# Side-chain substitutions in a minibinder against a NUDIX hydrolase

The target was a NUDIX hydrolase from Campylobacterales, possibly a single domain of it.

Target sequence: MEKIKAYGICLYKYNKNSTEVLLCKSVNSSDRWGFLKGVANSNETPEETAIREFYEESGITINSKYLEKFYLQKNDTKDIGIYMVNYNSISNIDIYFNNGILYPKYLSSENSEVRFFDIKKLPPIKKKQNTIAQDIIKYLSKL

Starting binder sequence: MTIEIPRPEDDAAALRALLARLAAAYEAEVRRRDPGFRGRVRAFYRDGPSGDRIEIRLRPRRR

All structures and binding changes described here were predicted by computation, and none was measured.

1. The first trial made the binder substitutions P8I/R46Y. P8 had rested against target K105, while R46, on the second strand, had hydrogen-bonded to the backbone of target Y55 and E56 and lain against Y55 and G59. The variant was predicted to hold the target far more loosely than the incumbent, the best design so far. No reliable complex emerged, perhaps because tyrosine cannot reproduce arginine's multiple hydrogen bonds.

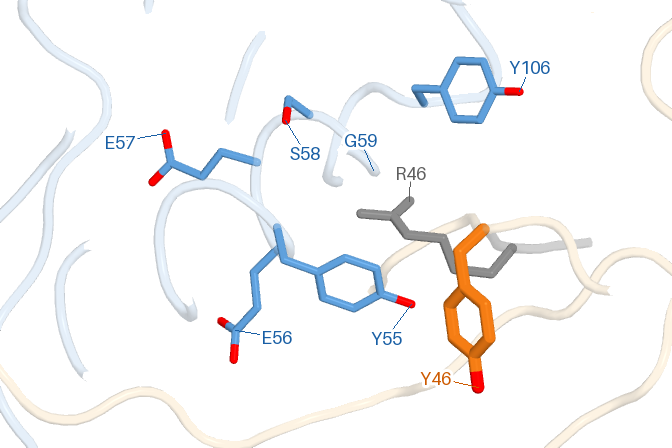
R46Y laid onto the earlier design's pose near target Y55, E56 and G59, with the old side chain gray, the new one orange and target residues blue. Each close-up shows one of several predicted models, with close polar atoms joined by dashes; the text counts only contacts that most of the models share.

2. In E55I/R62H, binder E55 had only grazed target Y55, whereas R62 had bonded to target K37's backbone and paired with E57, close to the positive K37 and K126. The change was predicted to destabilize binding. I55 made no lasting contact and H62 settled against target V39. Lost polar contacts, including binder R40's salt bridge to target E110, may explain the decline.

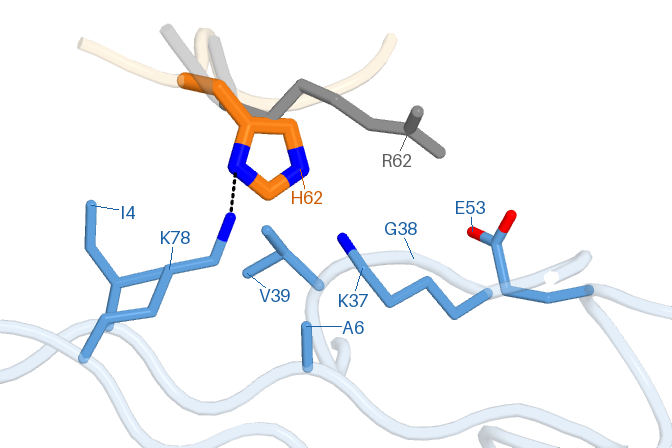
R62H with target K37, V39 and E53.

3. V41A/R46E shortened a binder valine that had brushed target S109 and E110, and reversed the charge of the backbone-binding R46. Predicted affinity fell far below the incumbent's. The binder could not be placed reliably; glutamate would presumably offer backbone carbonyls no hydrogen bonds and be repelled by target E56.

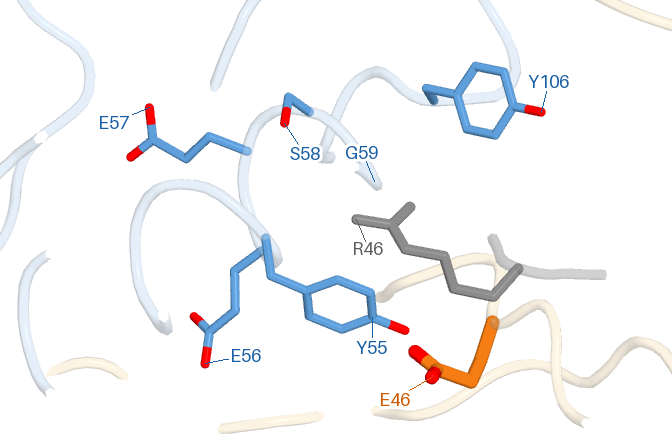
R46E laid onto the earlier pose near target Y55, E56 and E57.

4. R46L/R57W replaced two binder arginines that had engaged target E56, R46 through its backbone and R57 through a salt bridge. The variant was expected to be a much poorer binder. Its position was uncertain, plausibly because neither hydrophobic replacement could sustain those polar contacts.

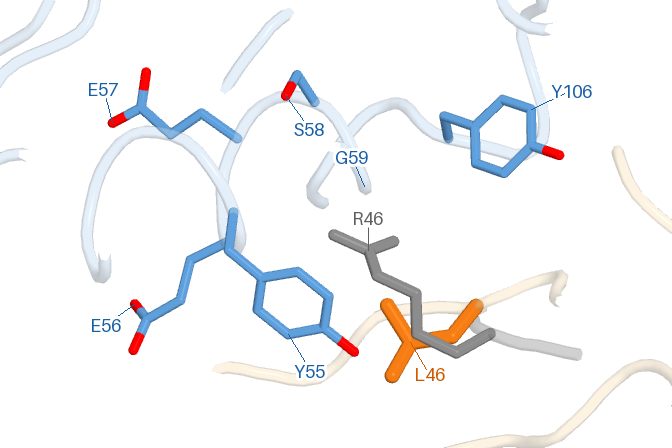
R46L laid onto the earlier pose near target Y55, E56 and G59.

5. L15F/R16S altered the binder's helix, where L15 had touched target K105 and R16 had hydrogen-bonded to the backbone of target L107, S108 and N111. The modelled grip was looser than the incumbent's. Neither new residue kept a steady contact, and serine was probably too short to reach that loop.

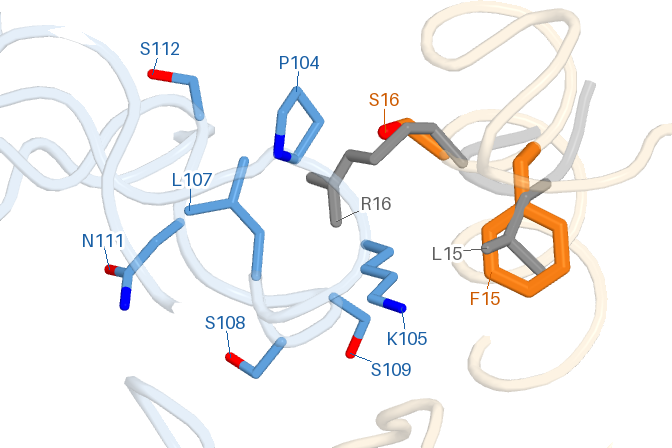
L15F/R16S with target K105, L107, S108 and N111.

6. R42S/A43M changed the binder's second strand. R42 had formed salt bridges with target E53, E56, E57 and E110, and A43 had bonded through its backbone to target S109. The pair was predicted to be strongly destabilizing. No dependable pose was found, likely because the acidic cluster lost its positive partner, although methionine may also have crowded the backbone contact.

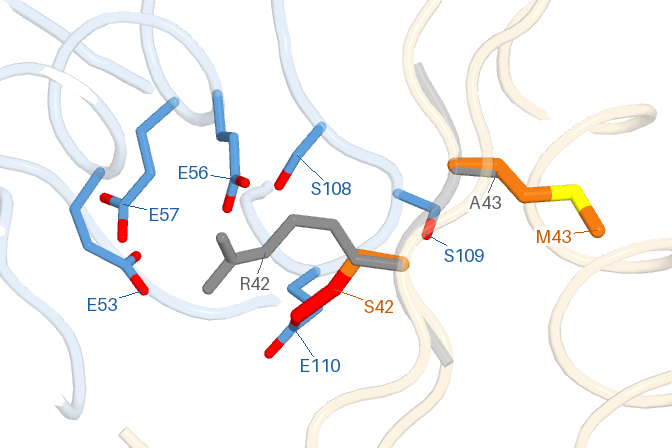
R42S/A43M with target E53, E56, E57, S109 and E110.

7. R16E/R46H exchanged the binder arginines that had bonded to the target backbone around L107 and Y55, respectively. Computed affinity was far lower than the incumbent's. The binder had no credible placement, consistent with two anchors being lost at once.

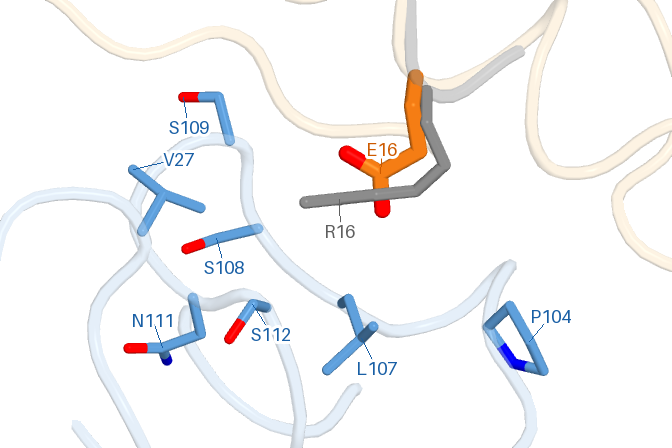
R16E laid onto the earlier pose near target L107, S108 and N111.

8. In E9I/A20F, binder E9 had scarcely reached target K105, and A20, in the helix, had made no steady contact. The variant was predicted to be a better binder and became the incumbent. F20 lay against target V27 and S109, while I9 made no lasting contact and binder P8 and Y45 left target K105. The ring's added nonpolar contact probably helped, though neither substitution was tested alone.

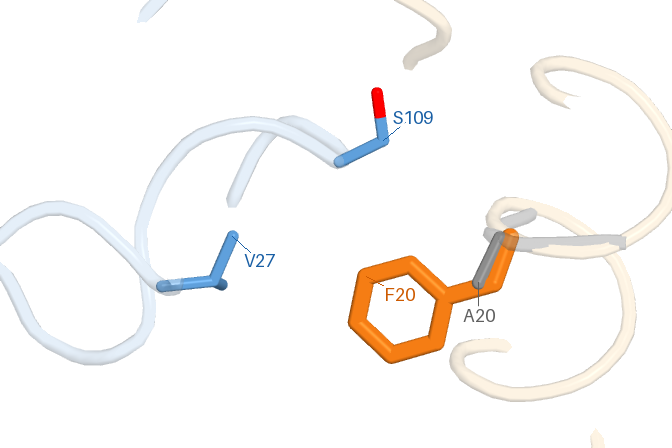
A20F with target V27 and S109.

9. R46L/R53A removed both binder arginines that had hydrogen-bonded to target Y55. The variant was predicted to hold on far more loosely than the new incumbent. No trustworthy complex was obtained, suggesting that nonpolar side chains could not stand in for those bonds.

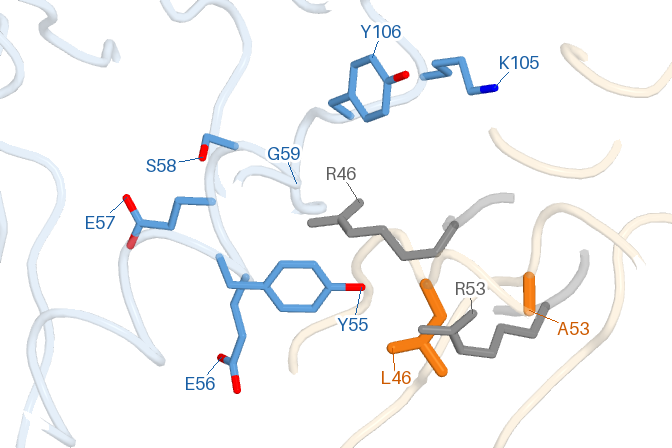
R46L/R53A with target Y55, E56 and G59.

10. R42W/R46L replaced the binder's arginine amid the target glutamates and the one bonded to the backbone of target Y55 and E56. The predicted effect was severely destabilizing. The pose was unresolved; tryptophan offered bulk, but this acidic surface apparently needed charge.

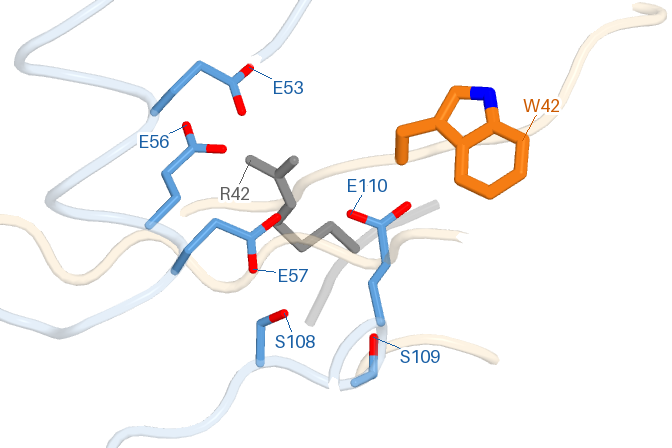
R42W laid onto the earlier pose near target E53, E56, E57 and E110.

11. R16D/R42Y changed the binder residues that had held the target's L107 loop and its glutamate cluster, respectively. Affinity, as modelled, dropped far below the incumbent's. No convincing arrangement appeared, probably because aspartate cannot donate arginine's hydrogen bonds and tyrosine cannot form its salt bridges.

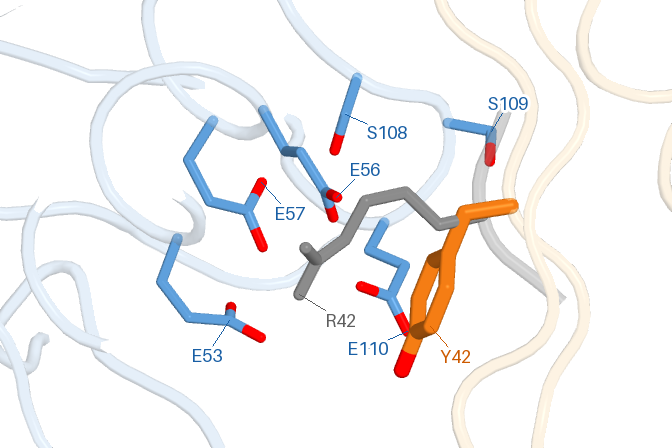
R42Y laid onto the earlier pose near target E53, E56, E57 and E110.

12. R16D/D47A combined the same charge reversal at the loop-binding R16 with removal of binder D47, which had paired with target K105. This was expected to be a far poorer binder. Neither replacement touched the target steadily, and binder F20 lost target V27 and S109, suggesting that the helix had loosened.

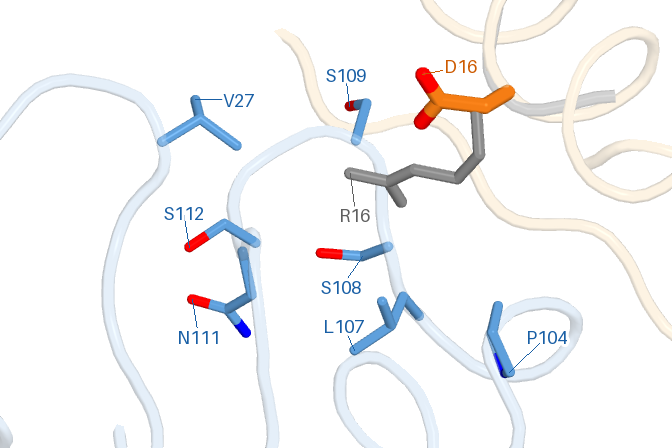
R16D with target V27, L107, S108 and N111.

13. R46F/R53M again replaced the binder's two hydrogen-bonding partners of target Y55. The predicted hold was much weaker than the incumbent's. The binder found no reliable position, so larger hydrophobic groups seemed no more able than smaller ones to replace these arginines.

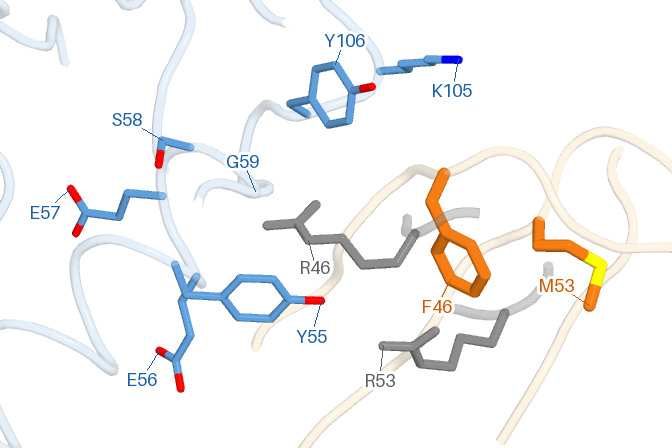
R46F/R53M with target Y55, E56 and G59.

14. In F44T/D47Y, binder F44 had lain against target E56 and S108, and D47 had formed the salt bridge to target K105. The computed verdict was destabilizing. T44 retained only target S108, while Y47 leaned on K105 and Y106. That packing apparently did not repay the loss of the F44 ring and the charge pair.

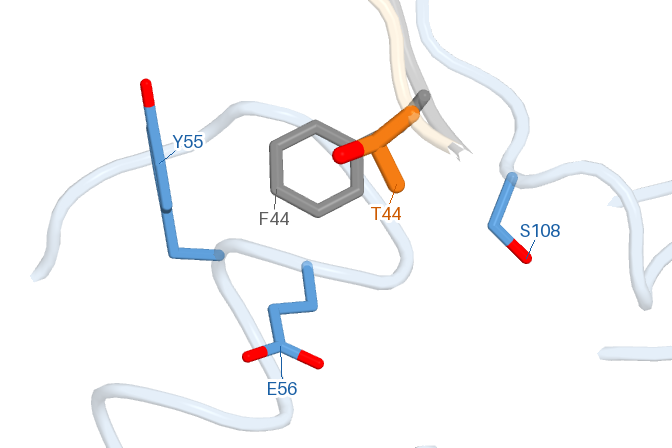
F44T with target Y55, E56 and S108.

15. L19F/R62H changed two marginal binder residues: L19 had skimmed target L107 and S109, and R62 by now only brushed target I4 and S42. Predicted affinity was lower than the incumbent's. F19 met target S109 and H62 met I4, but binder R16 lost its bond to target L107 and F20 lost V27. The added ring may have displaced its more useful neighbours.

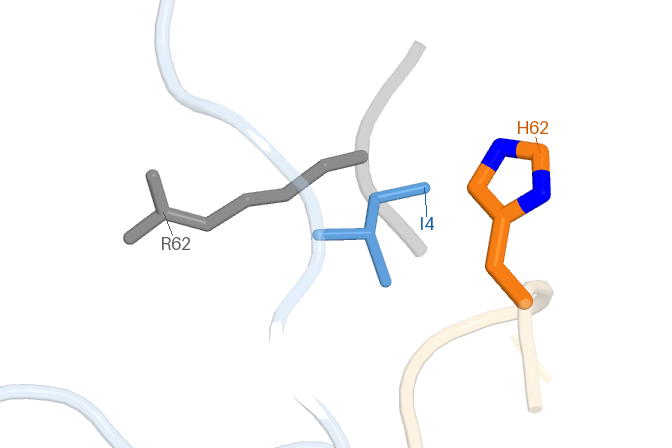
R62H beside target I4, with the old binder laid onto the new pose.

16. In A12V/R61H, binder A12, in the helix, had only just reached target P104, and R61 had made no steady contact. The variant was predicted to be a better binder and replaced the incumbent. V12 fitted against target P104, binder R46 gained a bond to target Y106's backbone, and H61 stayed clear. Valine's extra nonpolar bulk was the likelier cause, although it was not isolated.

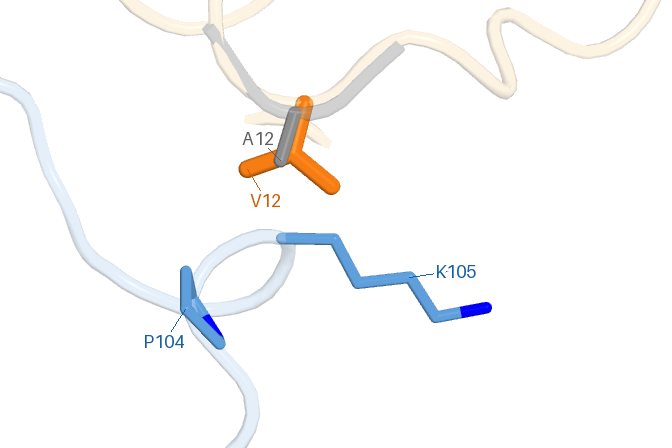
A12V with target P104 and K105.

The best design overall came from trial 16. It carried E9I/A12V/A20F/R61H, had a confidently modelled interface, and was predicted to bind far better than the starting design.

Final binder sequence: MTIEIPRPIDDVAALRALLFRLAAAYEAEVRRRDPGFRGRVRAFYRDGPSGDRIEIRLRPHRR

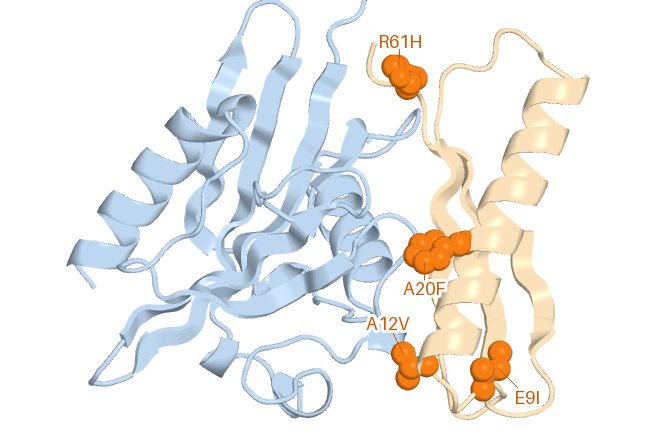
The final complex, with the target pale blue, the binder pale orange and side chains that differ from the start as orange spheres.

For this target, the predictions favored long, positive, hydrogen-bonding side chains at three binder positions: R42 among target E53, E56, E57 and E110; R46 at the backbone of target Y55, E56 and Y106; and R16 at the backbone of target L107, S108 and N111. Every variant replacing one of them fared worse, though always alongside a second substitution. Support came from binder A43's backbone at target S109, F44's ring at Y55, E56 and S108, and the polar pairing of binder D47, R53 and R57 with target K105, Y55 and E56, respectively.

Around this core, the predictions favored hydrophobic additions where the helix had room: valine at binder position 12 against target P104, and phenylalanine at 20 against target V27 and S109. They disfavored neutral or acidic replacements for the anchoring arginines and, less conclusively, aromatic bulk at binder positions 15 and 19, histidine at 62, and loss of F44 or D47.